# Reviewing a Minibinder Against a DUF86 Domain-Containing Protein

Target, DUF86 domain-containing protein: MKKEIISKLEQLSEYMKILREYQQHPIEEIRDNKTLKAAVERYMQVSLECILDVGEIIISKEGLGKPESYREVIQILGENNIIPKEFAEKFAPAAGFRNILVHAYSKIDVDELYNNLQTRLDDFEEFAKHIAKHLK

Starting binder, 79 residues: DRDQRELIESYRLDLQAAIKNYYENAGPNAPALFSDVEDTFKLLRIPANMFAPGSPKIQGQLRASEAGYLRVKALYEGR

The two are predicted to dock like this:
């Protein structure tokens, strides 16, 4: 369990370095460059997947139930004080964005993608902080 | 922020303790003790690089911690 969580956090750290570089681009560069847009989409997706995988590992190992949605993964962590409840409430909607990125049967709105790129990385870091504290 | 610095410092101290424990107590249990050293180093490195990539103090402490980890790793792999 602990080694798997550490591996996911290492992956998340590397993806976030790349996403922090992408934050420096104005939205028009992402809109006008399909390769860059796809890269932003992919690194957002795999970052959220790392986060949700960590949550699912903890929930399973500690017997905290069986989440029926990705939002519920984050909610269960908050309910069990693995992450602060107020952070979980703020962060749980980010799990919904992962579904949009994965189920791409409709084109992803570049304004929504850019908004998530600009506003969610601090939340990803905060999640990682709380998990690292939990592992102590 | 202070919470982040406290987390990094806590793992730095945990790593020092894990390294000391390896040196003092390693024998047939060396795989378990080394696993603890390695996990603790990674749990220091992740937040240090995530929260403080530009801090010379924290990065210097991380380099020193890495040197300690690598010395234990070399001992473990050469046993």
């Amino acid at each position: 369990m602990k080694k798997e969580i550490i591996s996911k956090l290492e992956q998340l750290s590397e993806y976030m370095k790349i996403l922090r570089e992408y934050q420096q681009h104005p939205i028009e560069e992402i809109r006008d460059n399909k390769t860059l847009k796809a890269a932003v989409e992919r690194y957002m997706q795999v970052s959220l997947e790392c986060i949700l995988d960590v949550g699912e590992i903890i929930i399973s190992k500690e017997g905290l139930g069986k989440p029926e949605s990705y939002r519920e993964v984050i909610q269960i962590l908050g309910e069990n004080n693995i992450i602060p409840k107020e952070f979980a409430e703020k962060f749980a909607p980010a799990a919904g964005f992962r579904n949009i990125l994965v189920h791409a049967y409709s084109k992803i709105d570049v304004d929504e993608l850019y908004n998530n790129l600009q506003t969610r990385l601090d939340d990803f870091e905060e999640f990682a902080k709380h998990i690292a504290k939990h592992l102590k | 922020d202070r919470d982040q610095r406290e987390l990094i410092e806590s793992y730095r101290l945990d790593l020092q303790a894990a390294i000391k424990n390896y040196y003092e107590n390693a024998g047939p249990n060396a795989p378990a003790l080394f696993s603890d050293v390695e996990d603790t180093f990674k749990l220091l490195r992740i937040p240090a690089n995530m929260f403080a990539p530009g801090s010379p103090k924290i990065q210097g402490q991380l380099r020193a911690s890495e040197a300690g980890y690598l010395r234990v790793k070399a001992l473990y792999e050469g046993r």

The binder uses two of its three helices to cover a patch formed by two stretches of the target. One stretch, near the start of the target chain, offers K3, I6, L9, E10 and S13. The other, near its end, offers E125, A128, K129, A132, K133 and K136. The patch is rich in lysine, with a few acidic residues and a strip of small or oily ones between them.

Helix 1 of the binder faces the later stretch. D3 forms salt bridges with target K129 and K133, L7 lies against K129, A132 and K133, and S10, Y11 and D14 engage K136. Helix 2 lies mostly along the earlier stretch. S35 and D39 meet K3, K42 and L43 rest on I6, I46 touches L9 and E10, and R45 pairs with E10. Further along, M50 and F51 reach across to E125 and its neighbors.

Every structure and binding effect described here is computed, not measured: plausible, perhaps, but only a prediction. Each step changes the running best, meaning the best-ranked design up to that point.

## Step 1: Y23->N

This substitution sits in helix 1 of the binder. The variant is far less likely to bind, by the model, so the running best stays as it is. Y23 makes no consistent contact with the target, so no lost contact accounts for the drop. With N23 the model does not settle on a trustworthy placement of the binder, which leaves the new contacts unknown. The interface gives no reason for the result.

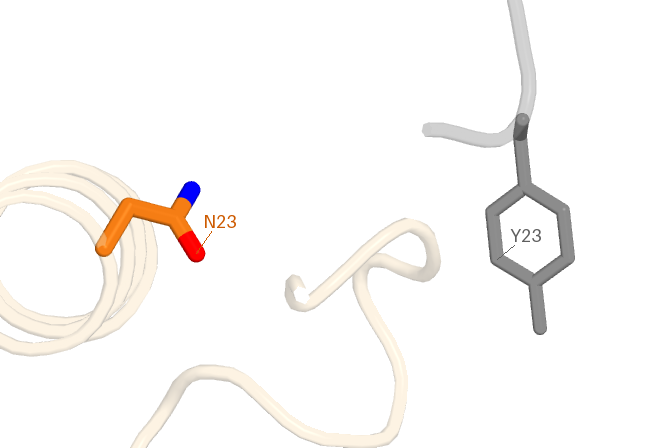
Close-up of Y23->N laid onto the earlier design's pose, with the old side chain in gray and the new one in orange; no target residue, which would be blue, is close enough to be drawn. Here and below, any dashes link polar atoms that lie close in one sampled model; only those that persist from model to model count as bonds in the text.

## Step 2: I46->L

I46 is in helix 2. By the model, the leucine variant is less likely to bind than the running best, which is kept. In the running best, I46 lies against target L9 and E10. The pose with L46 is too uncertain to read. Leucine is as oily as isoleucine and has the same number of carbons, but it branches at a different point, so a poorer fit of shape is a reasonable inference.

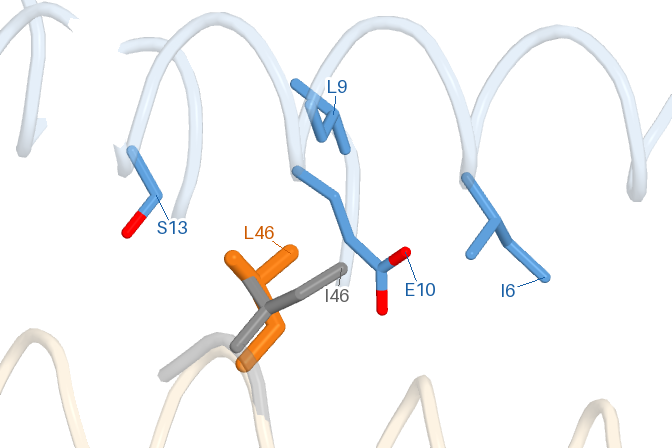
Close-up of I46->L, with target residues I6, L9, E10 and S13.

## Step 3: Q4->R and G78->A

One substitution is near the start of helix 1, the other in helix 3. Together they make the design far less likely to bind, by the model, and neither is carried forward. Q4 has only a marginal contact with target K129, and G78 has no consistent contact at all. The model gives no dependable pose for the pair, so what R4 or A78 would do is unseen. The contacts do not explain the drop, and it cannot be assigned to either change.

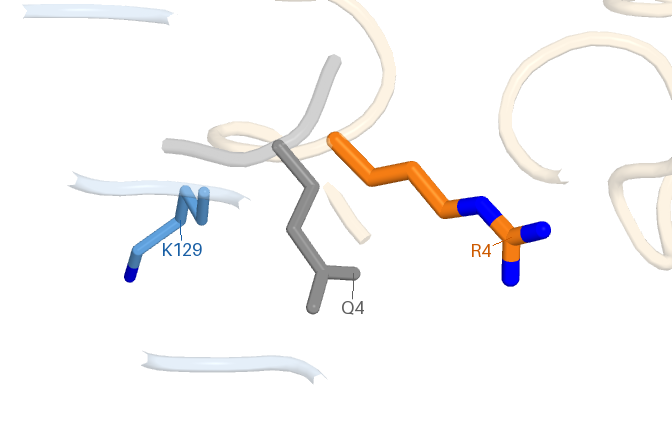
Close-up of Q4->R laid onto the earlier design's pose, with target residue K129.

## Step 4: M50->P

M50 lies in helix 2. With proline there, the binder is far less likely to bind, by the model, and the running best is unchanged. The methionine rests its long, oily side chain on target S13, E125 and A128. No reliable pose is available for P50. A likely reason is that proline tends to disturb a helix, here at a position that faces the target.

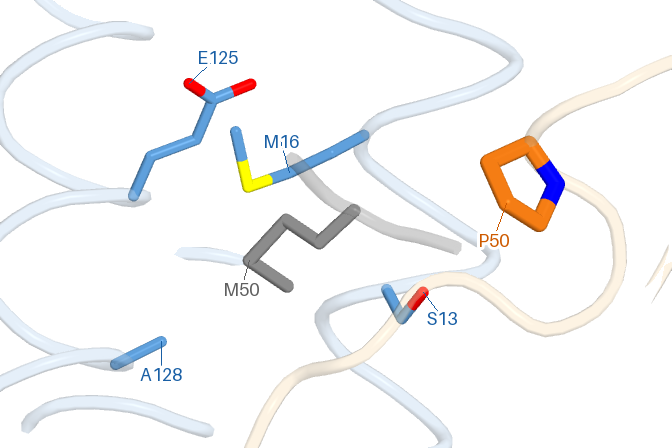
Close-up of M50->P laid onto the earlier design's pose, with target residues S13, M16, E125 and A128.

## Step 5: L7->Y and R45->N

L7 is in helix 1 and R45 in helix 2. The double variant is far less likely to bind, by the model, so both residues stay as they were. L7 sits against target K129, A132 and K133, while R45 forms a salt bridge with E10. The variant's pose is not dependable. Asparagine carries no charge and so cannot keep the salt bridge, which may contribute, but the pair does not show how the loss divides between the two positions.

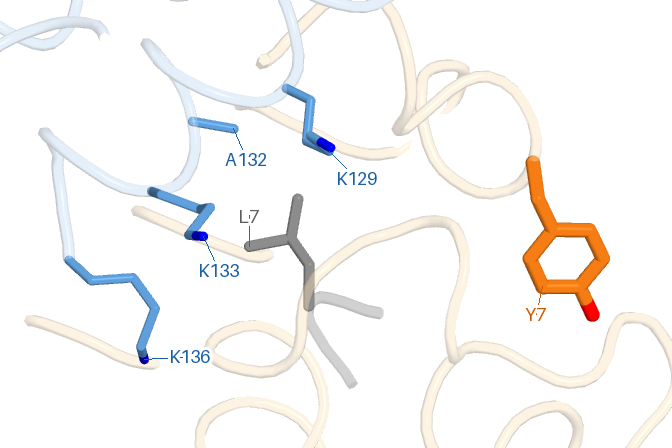
Close-up of L7->Y laid onto the earlier design's pose, with target residues K129, A132, K133 and K136.

## Step 6: L43->R and F51->W

Both substitutions are in helix 2. The model rates this variant far less likely to bind, and the running best stands. L43 rests on target I6, and F51 covers E125 and K129. Neither new side chain can be placed with confidence. Putting a charged arginine where an oily leucine met an isoleucine is a plausible cost, though the tryptophan arrived at the same time and its share is unknown.

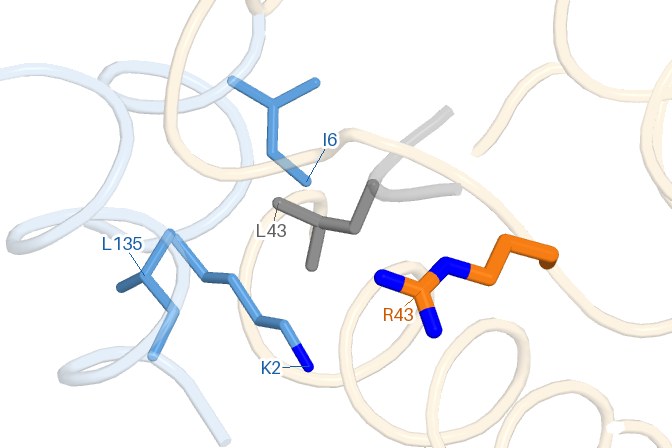
Close-up of L43->R laid onto the earlier design's pose, with target residues K2, I6 and L135.

## Step 7: I46->V

Here the helix 2 isoleucine becomes valine. The result is less likely to bind, by the model, and I46 is retained. Its contacts with target L9 and E10 are the ones at stake, and the valine variant has no firm pose to compare. Valine is branched like isoleucine but one carbon shorter. Together with step 2, this suggests that the size and shape of isoleucine both matter here, beyond its being oily.

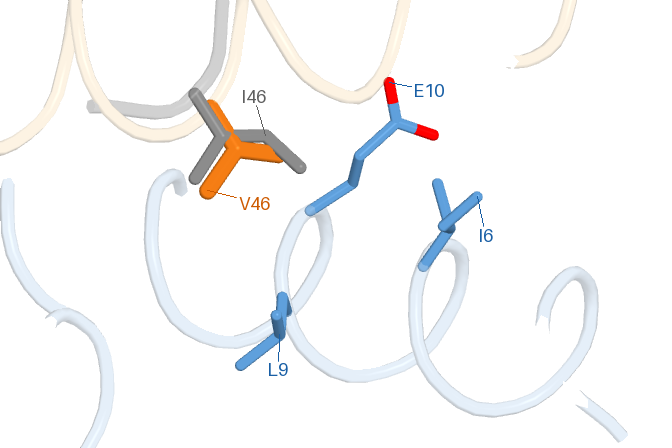
Close-up of I46->V, with target residues I6, L9 and E10.

## Step 8: Q4->R and K57->E

The first substitution is in helix 1, the second in helix 3. This design is more likely to bind than the running best, by the model, and replaces it, so R4 and E57 are both carried forward. Where Q4 had only a slight contact with K129, R4 forms salt bridges with target E125 and E126. Position 57 has no consistent target contact before or after. The new pairing of opposite charges is the visible candidate for the gain, but K57->E came with it and may also contribute.

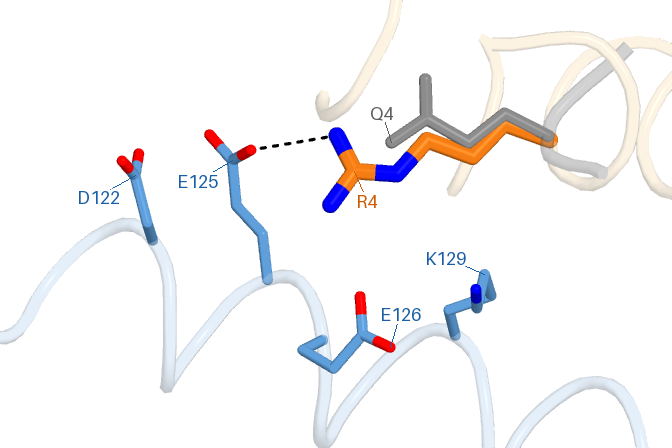
Close-up of Q4->R, with target residues D122, E125, E126 and K129.

## Step 9: D39->Y

D39 is in helix 2. Its replacement by tyrosine leaves the design far less likely to bind, by the model, and D39 stays. The aspartate both touches target K3 and I6 and forms a salt bridge with K3. Y39 still touches the same two residues, but the salt bridge is gone. Elsewhere, Y11 loses its contact with A132 and S35 its hydrogen bond to K3. The likely reason is the missing negative charge beside a lysine.

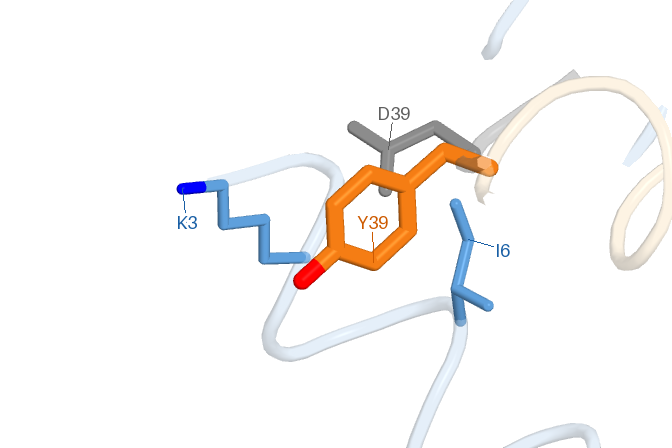
Close-up of D39->Y, with target residues K3 and I6.

## Step 10: L7->Y

This substitution is now made alone, in helix 1. The model again finds the variant far less likely to bind, and L7 is kept. In the running best, L7 lies against target K129 and K133. Y7 touches both and A132 as well, and L43 also gains contact with A132. In exchange, D3 no longer rests on K129, and R4 loses its salt bridge with E126. The bulkier aromatic ring may disturb these neighbors, so more contact at one position does not mean a better interface.

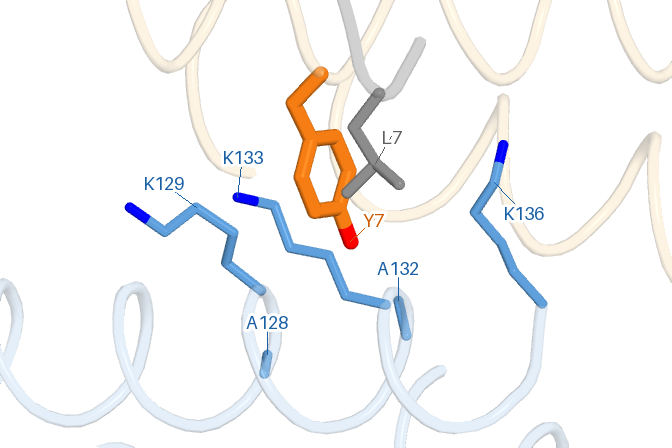
Close-up of L7->Y, with target residues A128, K129, A132, K133 and K136.

## Step 11: R45->A

In helix 2, arginine gives way to alanine. The variant is far less likely to bind, by the model, and R45 remains. The arginine forms a salt bridge with target E10. Alanine is short and uncharged, so it cannot do the same, which is the probable reason. The variant's own pose is too uncertain to show what else may shift.

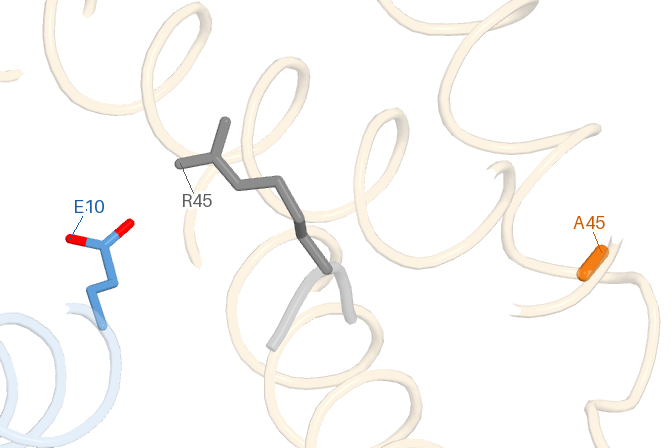
Close-up of R45->A laid onto the earlier design's pose, with target residue E10.

## Step 12: R4->N

The helix 1 arginine brought in at step 8 becomes asparagine. By the model this makes binding far less likely, and the running best keeps R4. That residue holds salt bridges with target E125 and E126. Asparagine is polar but uncharged and cannot form them, which probably explains the drop, although no dependable pose exists for N4. The result supports a real role for R4, without showing that it accounts for the whole gain at step 8.

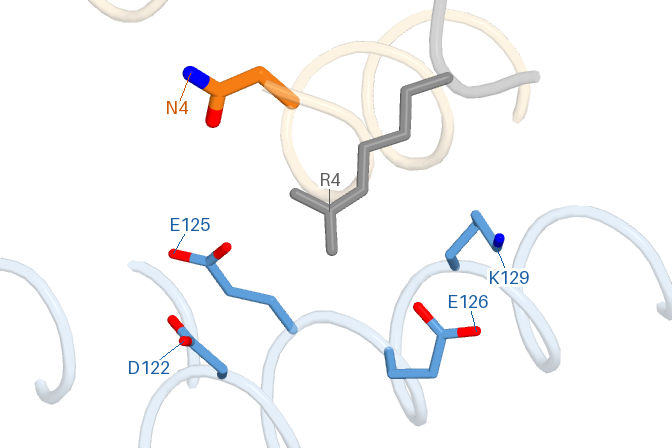
Close-up of R4->N laid onto the earlier design's pose, with target residues D122, E125, E126 and K129.

## Step 13: D14->Q

D14 is in helix 1. With glutamine the design is about as likely to bind as before, by the model, and the running best is not replaced. D14 forms a salt bridge with target K136, while the uncharged Q14 has no consistent contact. Other residues pick up contacts: R4 with K129, L7 with K136, and the side chain of Y11 through a hydrogen bond to the backbone of K136. These may offset the lost salt bridge.

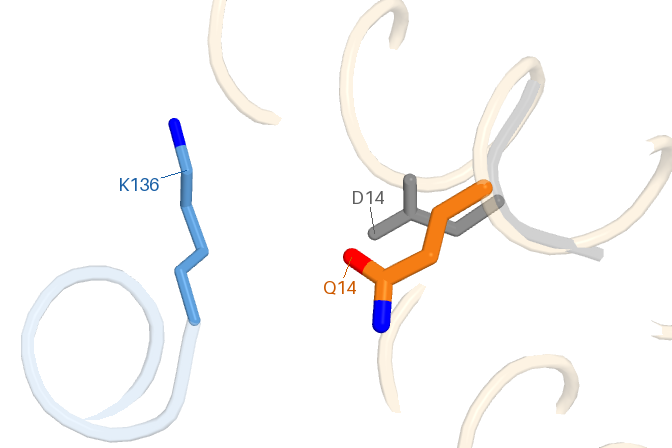
Close-up of D14->Q, with target residue K136.

## Step 14: P47->L

Position 47 is in helix 2. The leucine variant is far more likely to bind than the running best, by the model, and L47 is carried forward. P47 has no consistent contact with the target, whereas L47 rests on A132. The added contact between two nonpolar side chains is a likely source of the gain.

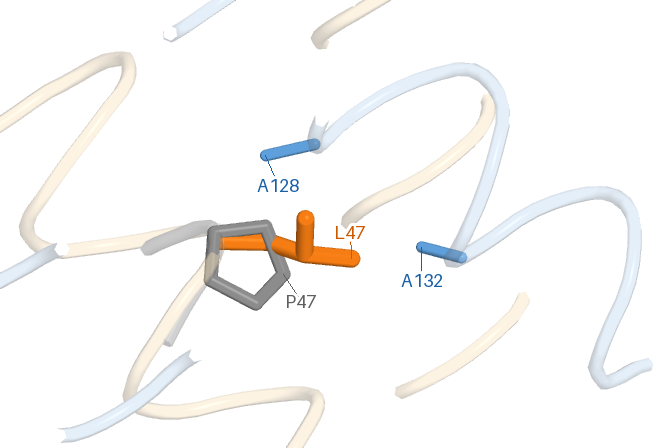
Close-up of P47->L, with target residues A128 and A132.

## Step 15: Y23->R

This step replaces the helix 1 tyrosine with arginine. The design is more likely to bind, by the model, and becomes the running best, now with R23. Neither Y23 nor R23 makes a consistent contact with the target, so the interface does not explain the improvement.

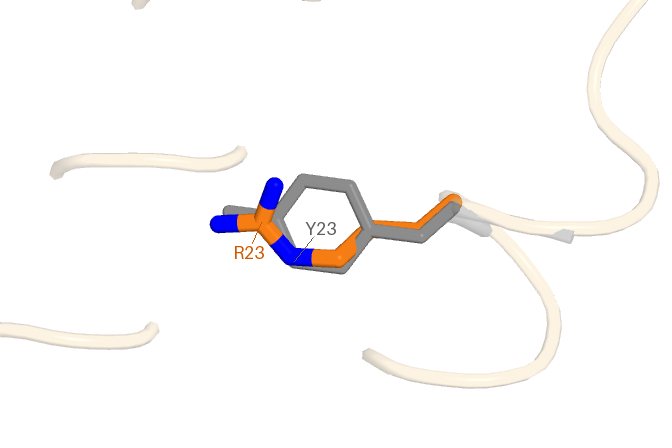
Close-up of Y23->R; no target residue is close enough to be drawn.

## Step 16: D3->N and F51->W

D3 opens the helix 1 contacts, and F51 is in helix 2. Changing both makes the design far less likely to bind, by the model, and neither change is kept. D3 forms salt bridges with target K129 and K133, while N3 has no consistent contact. W51 still covers E125 and K129, as F51 did. R4 also loses its salt bridge with E126. The lost negative charge at position 3 is the more visible suspect, but the pair does not isolate it.

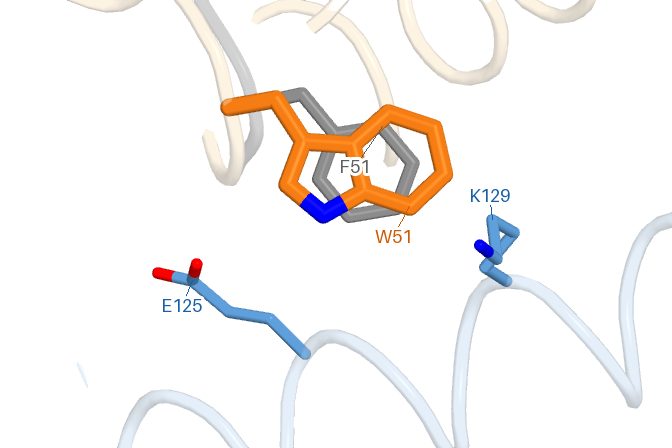
Close-up of F51->W, with target residues E125 and K129.

## Step 17: L7->A and R45->E

One substitution is in helix 1, the other in helix 2. The double variant is less likely to bind, by the model, and the running best holds. L7 covers target K129 and K133, while A7 only grazes K129. R45 pairs with E10, but E45 has the same charge as E10 and makes no consistent contact. R4 gains a side-chain hydrogen bond to the backbone of D122 and loses its salt bridge with E126. The reversed charge at position 45 is a plausible cause, with the shares of the two changes unresolved.

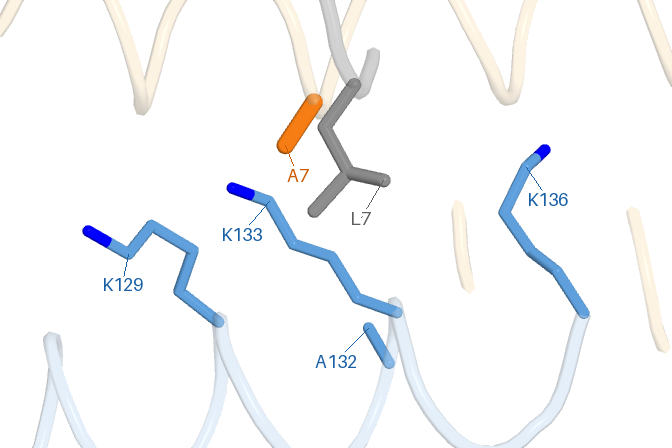
Close-up of L7->A, with target residues K129, A132, K133 and K136.

## Step 18: K42->L

K42 is in helix 2. Its leucine variant is about as likely to bind, by the model, and the running best is left in place. Both K42 and L42 lie against target I6. Lysine has a long carbon chain beneath its charge, so either side chain can plausibly cover the isoleucine.

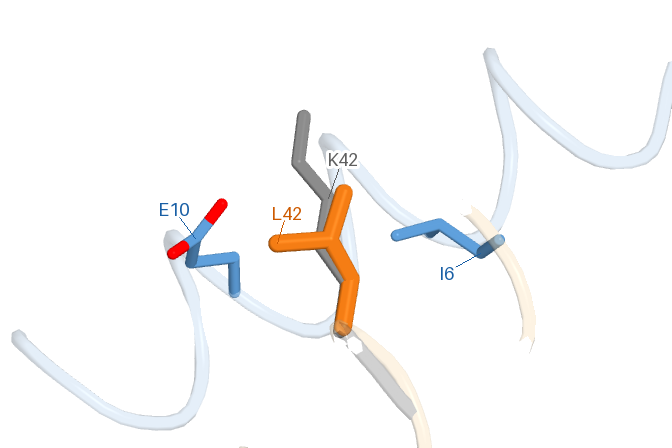
Close-up of K42->L, with target residues I6 and E10.

## The resulting design

The overall best is the design from step 15. It carries Q4->R, Y23->R, P47->L and K57->E, and is far more likely to bind than the starting binder, by the model.

Final binder: DRDRRELIESYRLDLQAAIKNYRENAGPNAPALFSDVEDTFKLLRILANMFAPGSPEIQGQLRASEAGYLRVKALYEGR

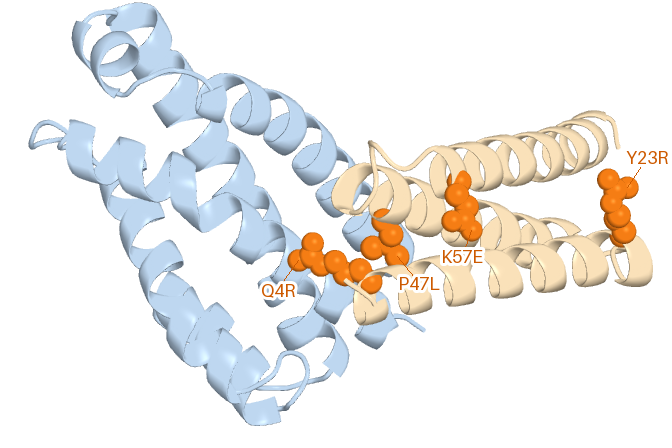
The whole final complex, with the target in pale blue, the binder in pale orange, and the side chains that differ from the start as orange spheres.

## What this target wants from a binder

The predictions favor matching the target's charges one by one. Toward K129 and K133, an acid at position 3 looks useful, though its loss was tried only alongside F51->W. Toward K3, D39 matters clearly: tyrosine keeps the contact but not the charge, and fares far worse. E10 wants a positive partner, and R45 serves it; alanine alone costs a great deal, while asparagine and glutamate also fared badly, each with a change at L7. E125 and E126 favor arginine at position 4, where asparagine is much worse. The acid at position 14 appears dispensable, since glutamine does about as well.

Between these pairs, the predictions favor oily side chains of the right shape. I46 should stay isoleucine, as both leucine and valine fall short. L7 should not become tyrosine, and alanine looks poor too, though it was tested only with R45->E. L47 makes good use of A132. M50 should not become proline. Position 42 accepts lysine or leucine over I6. Arginine at L43 and tryptophan at F51 appeared only in poor pairs, so their separate effects remain open.

Positions away from the target also count. At 23, asparagine was much worse in the starting design and arginine better in a later one, with no contact to explain either. G78->A and K57->E were each tried only with Q4->R, so their own effects are unknown. What to avoid, on these predictions, is removing a charge that has a partner, or judging a substitution only by how much of the target it touches.